Nanobody mutations against a Bacillus cereus group nucleotidyltransferase

A lysine projects from a helix on this Bacillus cereus group nucleotidyltransferase, next to a short strand that runs into an acidic loop. The binder modelled against this site is a 114-residue nanobody. Nothing here is measured in the lab: structures and outcomes alike are computed.

Target sequence: MPRIKKIGRFCPIDDEGYIINDAHIDKIQPIFMEVIQEIKNTCCEMLQDDLHSIYIRGSIPRGIGIEGIADIDVIILVRKDPNLIDLSWRKKLEVQSLQQFNCISGVELSFHSEKEVVNSKSFSFIGFMIRTHGICLFGEDVKLSLPKYKVSQDLAYEHLIQLRKQIGQARKELIHNKGVEDIADCCRWIMKIIIRAGLALTIDREGTYSRDLYPAYVLFSKYFPEQEKNMRKALQYVIEPINDINEILLFLNTFGEWLIERAEGNSSYL

Starting nanobody: QVQLVESGGGLVQVGGSLRLSCVVSGSIPRIYDIGWYRQAPGKRREMVADINNNGLIFYAGSVKGRFTISRDNAKKTSYLQMNNVKPEDTGVYYCRLNSKGAYWGQGTQVTVSS

Backbone model:
């Protein structure tokens, strides 16, 4: 019997097929409020005039964050190319937050040009996440400047386009990293990518989406039942990451490669 | 260039109520959060409540349900209504304005007596 908790849900969709954002400030448990505020305040102090706006997304603003397990996921919009901004303080903030706050297991800060997100002529995954999964913590909320979003092939493509490169990067990190924590972090990171790529292969059949890993596993397993055990294993590796490099590499070289071939349309003539 | 002046502190009995005010003046940013922090003797300053420019409100778990933060943008004033106060609420209460950095008031003492 899997040790998987059946947590999460598919995105709610309105009568016209648009994804409804179910995140809300009132869903955030009090234990997370202080760390969220400290991250927001530090971003404001460090970015100054470069800062446009700050958003939180993920399990916590949707009311399903688990104390001690949940990550803080923050999208920061800035007024110029992030590569032109000194962001060297980011890693320190991430580490200090974990040391100070036992209620969380990770902090992810991602920085994006406000102009590129809001004025994009093509699909913007960051715009999608802000509109459909985020709430504004600070600044001018761009949500109403963004389009409404449907579950689309552009969304699926975002999870598939980099899959080969991402699995390749995970292999490099596993081979070159020596620390138990670095190996476990890599395991967790790549297995999340694998699960979401698996969901992306189902989007044209169901027209539904989720950032939550259990719903993604369920939907993938419905359409790829012969691969259910492999995707279940990926989900177990996220919940309890392992430190056995050879076991992780074997999984990437087998199920990972199967997934890459499906993602790239490298069909077998089966 | 931004000045914050707190008022309304003082002595209050356990279970009682107190209302703090913070008046903001000077070169006030167009977009800012305003909130209240407190510091008991020998302890670090902690967040009590914050209200952002979009009206979103954050409370520390220790005060949620007992304290209410509000802001009056026309008066450039933030209020902290403290109800059902407890001895652990004793401390210096600081108004904080956050924009492209933090501005702090001088603080106002709140003392909860039994």
């Amino acid at each position: 019997m899997p040790r998987i908790k059946k947590i999460g849900r598919f995105c709610p969709i309105d009568d016209e097929g648009y994804i409804i954002n179910d995140a809300h400030i009132d869903k955030i448990q009090p234990i997370f409020m202080e760390v969220i505020q400290e991250i927001k305040n530090t971003c404001c102090e460090m970015l100054q005039d470069d800062l446009h706006s700050i958003y939180i997304r993920g399990s916590i603003p949707r009311g399903i964050g688990i104390e001690g397990i949940a990550d803080i996921d923050v999208i920061i919009l800035v007024r110029k190319d992030p590569n032109l901004i000194d962001l060297s303080w980011r890693k320190k903030l991430e580490v200090q937050s974990l040391q100070q706050f036992n209620c969380i297991s990770g902090v992810e800060l991602s920085f994006h040009s406000e102009k590129e997100v809001v004025n994009s002529k093509s699909f913007s995954f960051i715009g999608f996440m802000i509109r459909t999964h985020g709430i504004c913590l600070f600044g001018e909320d761009v949500k109403l400047s963004l389009p409404k979003y449907k579950v689309s092939q552009d969304l699926a493509y975002e999870h598939l386009i980099q899959l080969r490169k991402q699995i390749g990067q995970a292999r490099k990190e596993l081979i070159h990293n020596k620390g138990v924590e670095d190996i476990a972090d890599c395991c967790r990171w790549i297995m999340k990518i694998i699960i979401r790529a698996g969901l992306a292969l189902t989007i044209d059949r169901e027209g539904t989406y989720s950032r939550d890993l259990y719903p993604a596993y369920v939907l993938f397993s419905k359409y790829f039942p012969e691969q259910e055990k492999n995707m279940r294993k990926a989900l177990q590796y996220v919940i309890e990451p392992i430190n056995d490099i050879n076991e992780i590499l074997l999984f990437l070289n087998t199920f990972g490669e199967w997934l890459i071939e499906r993602a790239e349309g490298n069909s077998s003539y089966l | 260039q931004v000045q914050l002046v707190e008022s309304g502190g003082g002595l209050v009995q356990v279970g009682g109520s107190l209302r703090l005010s913070c008046v903001v003046s000077g070169s006030i940013p167009r977009i800012y959060d305003i909130g209240w922090y407190r510091q008991a003797p020998g302890k670090r300053r902690e967040m009590v409540a914050d209200i952002n420019n979009n009206g979103l409100i954050f409370y520390a778990g220790s005060v949620k349900g007992r304290f209410t933060i509000s802001r009056d943008n026309a008066k450039k004033t933030s209020y902290l209504q403290m109800n059902n106060v407890k001895p652990e609420d004793t401390g210096v209460y600081y108004c904080r304005l956050n924009s492209k950095g933090a501005y702090w008031g001088q603080g106002t003492q709140v003392t909860v007596s039994s």

Residues are numbered sequentially along each chain, without an antibody numbering scheme. The target's lysine is K40, on the same helix as M33, Q37, N41 and E45. The strand spans I135 to F138, and the loop continues through G139, E140 and D141. All mutations are in the nanobody, and each mutant is built on and compared with the running best, initially the starting design.

1. D33R reverses a charge in CDR1, where the aspartate forms a salt bridge with the target's K40 and rests against F138. If this mutation is made, binding to the target is likely to be poorer. The mutant has no reliable pose, so its contacts are unknown. Presumably the loss of the acid matters, and a long, positive side chain facing a lysine may add repulsion.

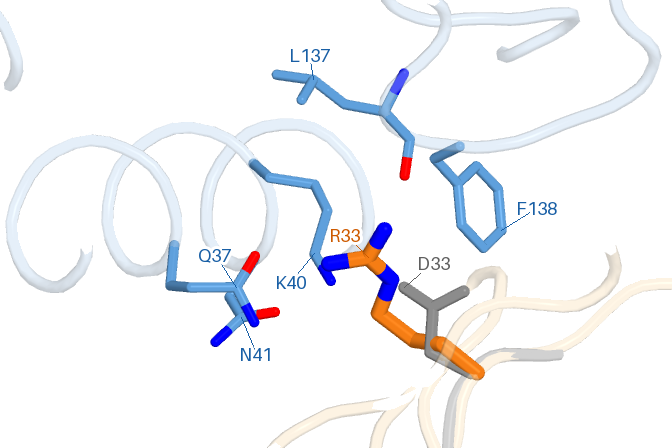
D33R overlaid on the earlier pose near the target's K40 and F138, with the old side chain gray, the new one orange and target residues blue. These views use one predicted model apiece and draw its polar contacts as dashes; a bond that most other predictions lack is treated as absent in the text.

2. I31D and N54D add acids to CDR1 and CDR2. I31 lies against the target's F138 and E140, while N54 only grazes C136, G139 and D141. Their predicted effect is to weaken binding. No dependable complex emerges. Both carboxylates would sit near the target's acidic loop, so repulsion is plausible, though neither mutation can be blamed individually.

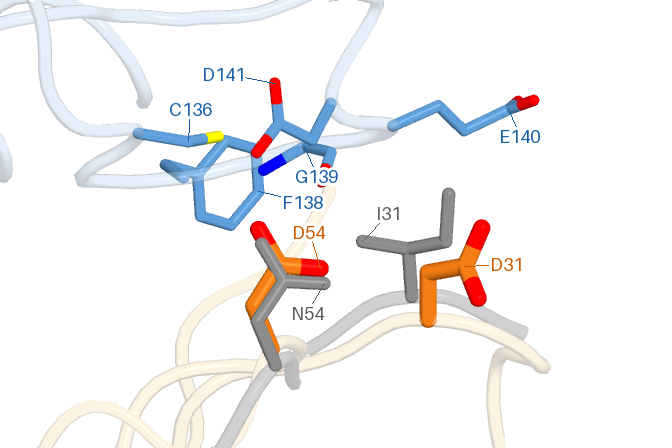
I31D and N54D overlaid on the earlier pose, with the target's F138, G139, E140 and D141.

3. L56F enlarges a CDR2 residue that brushes the target's I25 and C136, and R96G removes the CDR3 side chain that hydrogen-bonds to N41. With these mutations, predicted binding drops. The nanobody's placement becomes uncertain. Glycine cannot replace the arginine's hydrogen bond and may loosen CDR3, while the ring may be too bulky beside the strand.

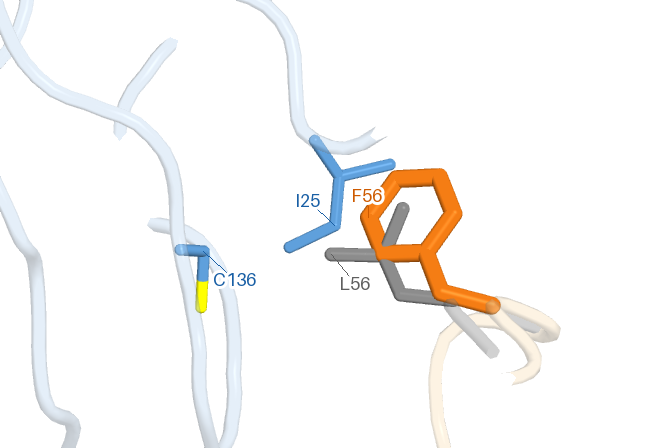
L56F beside the target's I25 and C136.

4. I31N, on its own, puts a neutral polar group in place of the isoleucine lying against the target's F138 and E140. Binding is likely to be poorer with this change, and no trustworthy pose is found. Since asparagine adds no charge, repulsion cannot be the whole story at position 31. The isoleucine's branched, nonpolar shape probably suits this spot.

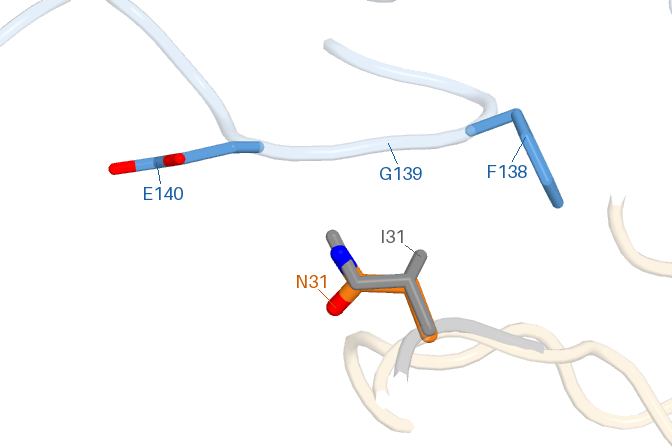
I31N with the target's F138, G139 and E140.

5. R30N and D50R alter charged residues in CDR1 and CDR2. R30 pairs with the target's E140, while D50 pairs with K40 and hydrogen-bonds to Q37. What these mutations are expected to do to binding is weaken it. The pose is unresolved. An arginine in place of an acid facing K40 is a natural suspect, but the simultaneous loss of R30 prevents a firm assignment.

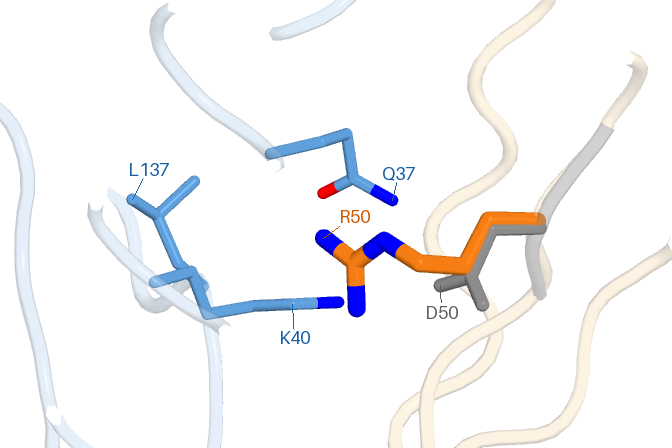
D50R overlaid on the earlier pose, with the target's Q37, K40 and L137.

6. R96F and G101L make CDR3 more hydrophobic. R96 hydrogen-bonds to the target's N41, and G101 makes only glancing contact with E45 and Q48. Given this pair, modelled binding falls, and the complex has no convincing arrangement. This stretch of the target is polar and may be a poor match for greasy side chains; replacing glycine could also restrict the loop.

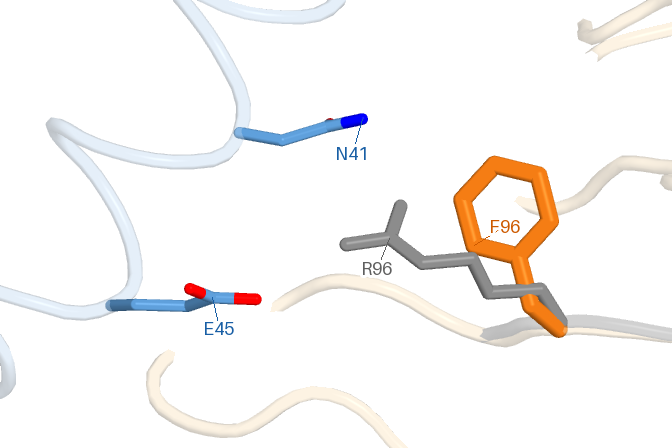
R96F overlaid on the earlier pose, with the target's N41 and E45.

7. N52I and I57W both lie in CDR2. N52 hydrogen-bonds to the backbone of the target's L137, whereas I57 hardly reaches I25. If both are made, binding is likely to be weaker. The mutant cannot be placed with confidence. An isoleucine side chain cannot hydrogen-bond to the strand, and tryptophan adds considerable bulk, so either could be responsible.

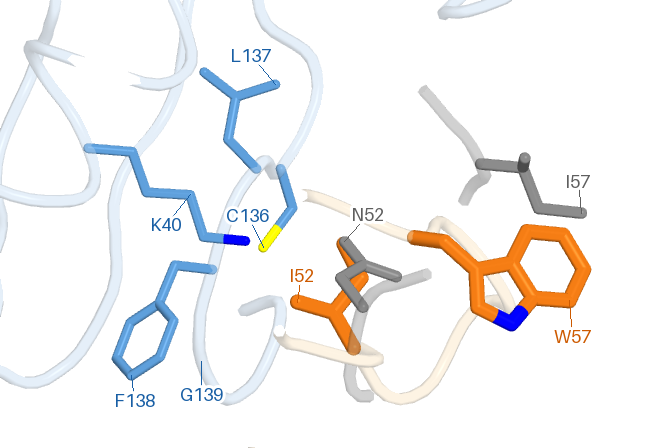
N52I and I57W, with the target's K40 and residues C136 to G139.

8. R30H replaces the arginine paired with the target's E140, and L56N replaces the leucine that skims I25 and C136. Their predicted effect is to strengthen binding. H30 makes no persistent target contact, while N56 hydrogen-bonds to the backbone of C136. A small polar residue may suit the exposed strand, although the gain belongs to the pair, and the salt bridge to E140 appears dispensable. Both mutations carry forward into the running best.

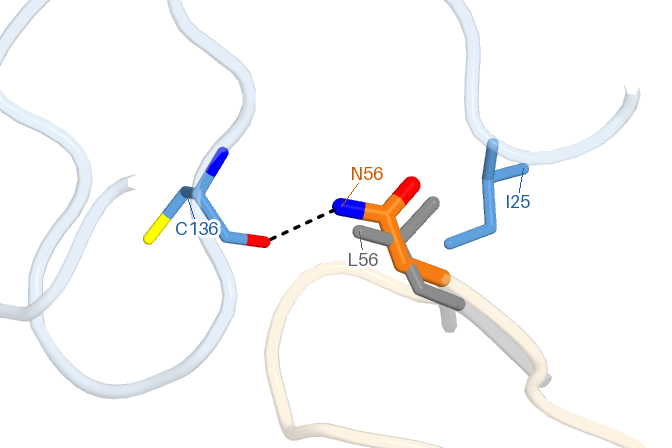
L56N beside the target's I25 and C136.

9. D33S substitutes a small, neutral side chain for the aspartate that pairs with the target's K40 and touches F138. Predicted binding drops sharply, leaving no reliable pose. Serine adds neither bulk nor positive charge, so this result and D33R together suggest that the acid itself is needed opposite K40.

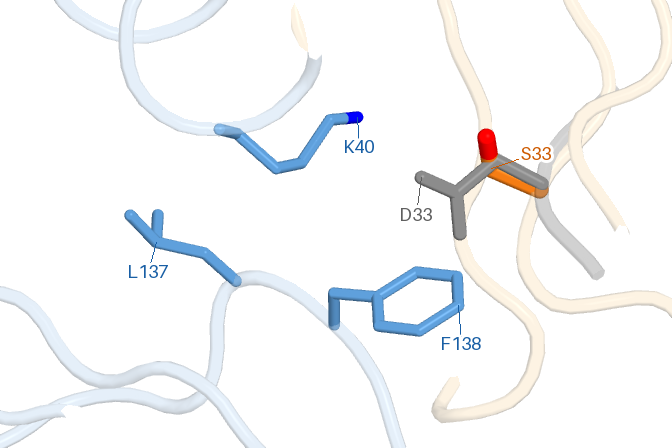
D33S overlaid on the earlier pose, with the target's K40, L137 and F138.

10. N98D turns an amide into an acid in CDR3, at a position only lightly touching the target's K40, N41, C44 and F138. If it is made, binding is likely to be much poorer. No credible pose remains. Such faint contacts do not readily explain so large an effect, though partly burying a charge close to the nanobody's own acids could be costly.

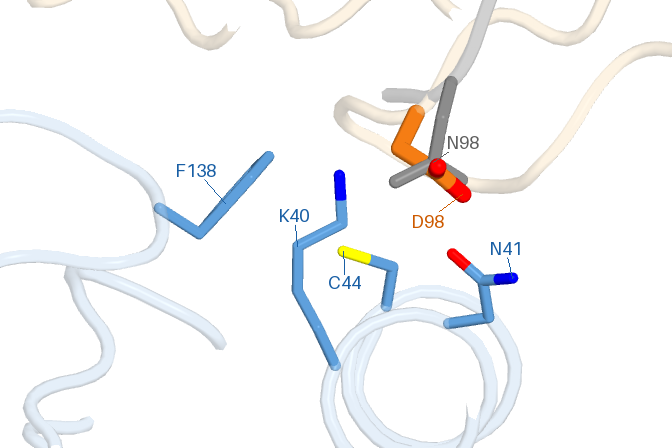
N98D among the target's K40, N41, C44 and F138.

11. F58M exchanges a rigid ring in CDR2 for a flexible, nonpolar chain. The phenylalanine sits against the target's I25, M33, Q37 and L137. The computed effect is to strengthen binding greatly. M58 retains I25, M33 and Q37, and reaches I36 in place of L137. Elsewhere, the nanobody's Y37 gains a hydrogen bond to Q37, M47 settles against Q37, and N52 against L137. I31 loses its contact with F138, R96 its earlier hydrogen bond to N41, and K100 its backbone bond to Q48. Methionine probably molds to this hydrophobic patch and lets the nanobody reseat along the helix. This mutant becomes the running best.

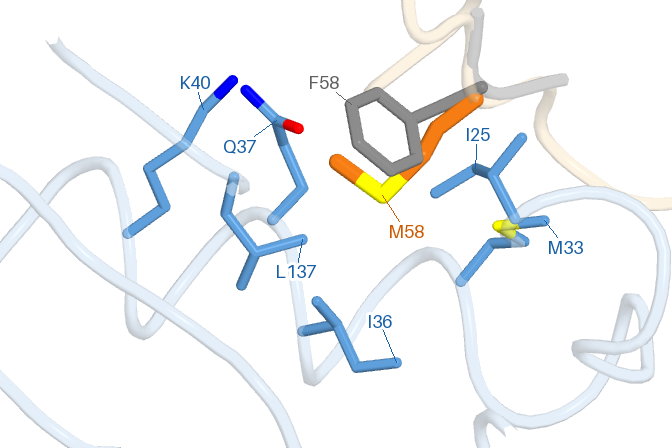
F58M with the target's I25, M33, I36, Q37 and L137.

12. D50N neutralizes an acid that pairs with the target's K40 and hydrogen-bonds to Q37. R96E reverses the charge of a residue that now pairs with E45, lies along N41 and bonds to its backbone. Given both, predicted binding falls steeply. N50 keeps its contacts with Q37 but has no salt bridge, and E96 scarcely touches N41. The nanobody's Y37 also loses its bond to Q37, and N98 leaves C44 and F138, while I31 regains F138 and K100 regains Q48. Lost charge pairing is the likely cause, with the share of each mutation unknown.

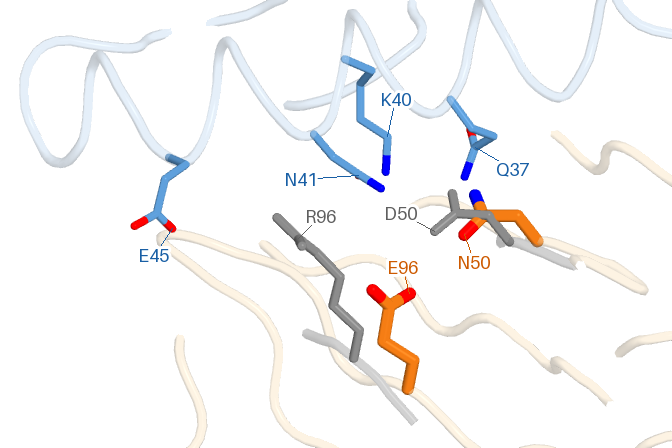
D50N and R96E with the target's Q37, K40, N41 and E45.

13. N98D is now tested on the design carrying M58, where N98 hydrogen-bonds to the target's N41 and nestles against C44 and F138. Binding is likely to be far poorer with this mutation, and again the pose is uncertain. Aspartate is nearly the same size as asparagine, but it is charged and lacks the amide's hydrogen-bond donor. The matching results in both backgrounds suggest that this spot prefers a neutral amide.

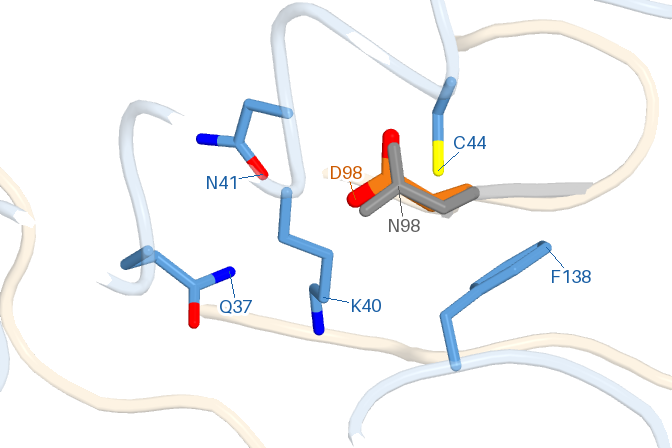
N98D with the target's Q37, K40, N41, C44 and F138.

14. M58I puts a shorter, branched side chain where methionine contacts the target's I25, M33, I36 and Q37. Its predicted effect is to weaken binding. I58 holds on to I25 and M33 but misses I36 and Q37, while the nanobody's M47 picks up M33. Phenylalanine, isoleucine and methionine are all hydrophobic, so methionine's advantage probably comes from combining reach with flexibility.

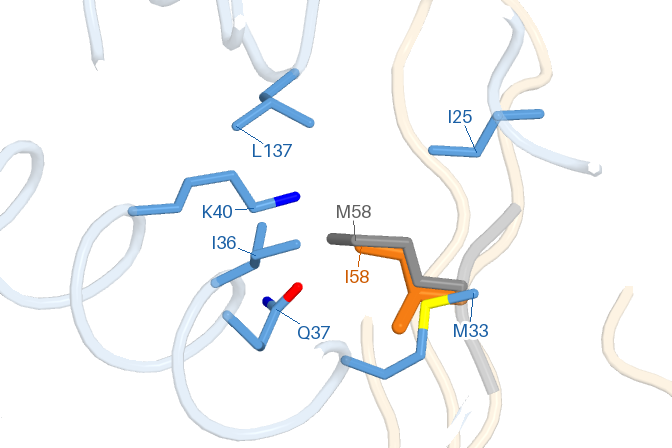
M58I with the target's I25, M33, I36 and Q37.

15. N54Y and G101R add large side chains to CDR2 and CDR3. N54 now hydrogen-bonds to the backbone of the target's G139, and G101 just brushes C44 and Q48. With these mutations, modelled binding drops heavily, and no dependable pose is obtained. Tyrosine may not fit where the amide meets the loop, or position 101 may need glycine's small size and freedom. The pair cannot separate these possibilities.

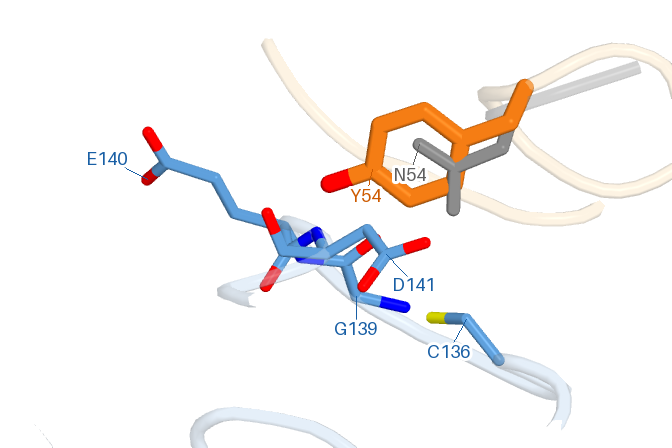
N54Y overlaid on the earlier pose, with the target's C136, G139, E140 and D141.

16. N56S and Y59V shrink residues in CDR2. N56 touches the target's I25 and bonds to the backbone of C136, while Y59 grazes M33. If both are made, binding is likely to be comparable. S56 keeps I25 without the hydrogen bond, and V59 still only grazes M33. The nanobody's N52 also loses its backbone bonds to C136 and L137 and its packing against L137. These strand contacts therefore seem less essential than they look, and being small and polar may be enough at position 56. The running best is unchanged.

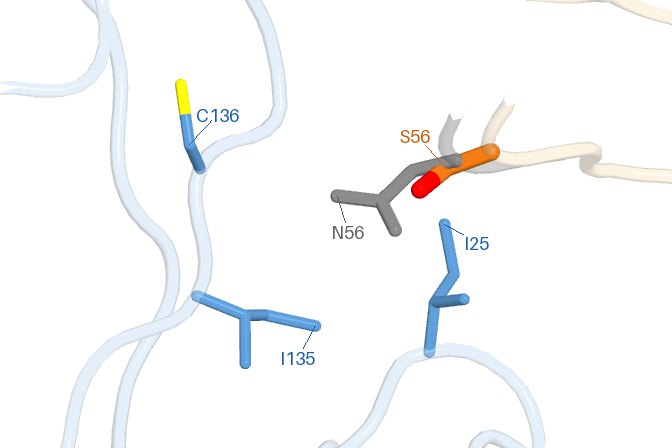
N56S with the target's I25, I135 and C136.

17. I31F and N56F introduce aromatic rings. I31 now rests on the target's G139, and N56 contacts I25 and the backbone of C136. What the pair is predicted to do to binding is weaken it severely. F31 lies against E140, and F56 touches I25 with no hydrogen bond. The nanobody's M58 loses Q37, while M47 gains M33. Since the serine mutant tolerates losing the same bond, added bulk at one or both positions is the likelier cause, perhaps by shifting the nanobody on the helix.

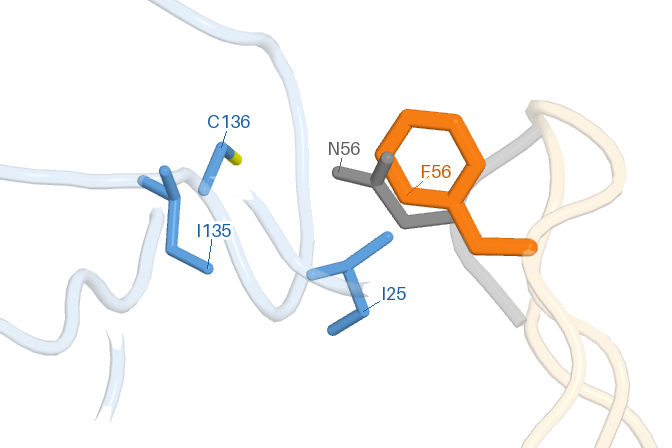
N56F with the target's I25, I135 and C136.

The best design overall is mutant 11, which carries R30H, L56N and F58M. It has a confidently modelled interface and is predicted to bind far better than the starting nanobody.

Final nanobody: QVQLVESGGGLVQVGGSLRLSCVVSGSIPHIYDIGWYRQAPGKRREMVADINNNGNIMYAGSVKGRFTISRDNAKKTSYLQMNNVKPEDTGVYYCRLNSKGAYWGQGTQVTVSS

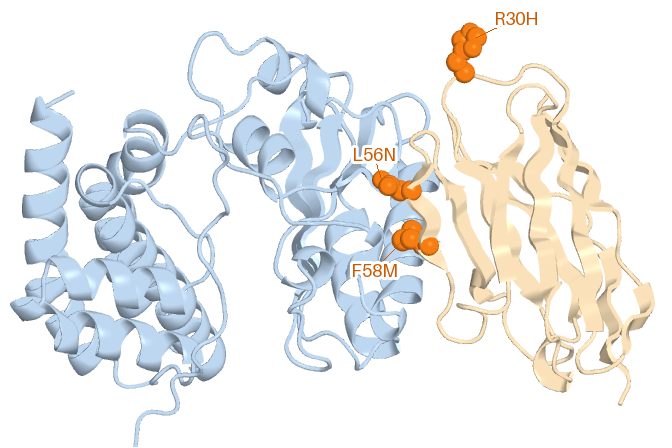
The whole final complex, with the target pale blue, the nanobody pale orange and the side chains that differ from the start as orange spheres.

Against this target, the predictions favor a binder that meets K40 with acids, here D33 and D50, with the clearest evidence for D33. They favor a long, flexible, nonpolar side chain at binder position 58, where methionine spans the target's I25, M33, I36 and Q37 and outperforms both phenylalanine and isoleucine. In CDR3, they favor asparagine at 98, against the target's N41, C44 and F138. Arginine at 96 also appears to suit N41 and E45, although it is only ever changed alongside another residue. Framework residues complete the modelled interface: the binder's Y37 hydrogen-bonds to Q37 and N41, M47 rests on Q37, and R44 pairs with E34 and E38.

Along the target's strand and acidic loop, the predictions favor keeping isoleucine at binder position 31 and, more tentatively, small polar side chains at 52, 54 and 56. A salt bridge from position 30 to the target's E140 appears unnecessary. They disfavor removing or reversing the negative charge opposite K40, placing an acid at 98, and making position 31 polar. On the weaker evidence of paired mutations, they also disfavor bulky rings at 31, 54 or 56 and large replacements for G101.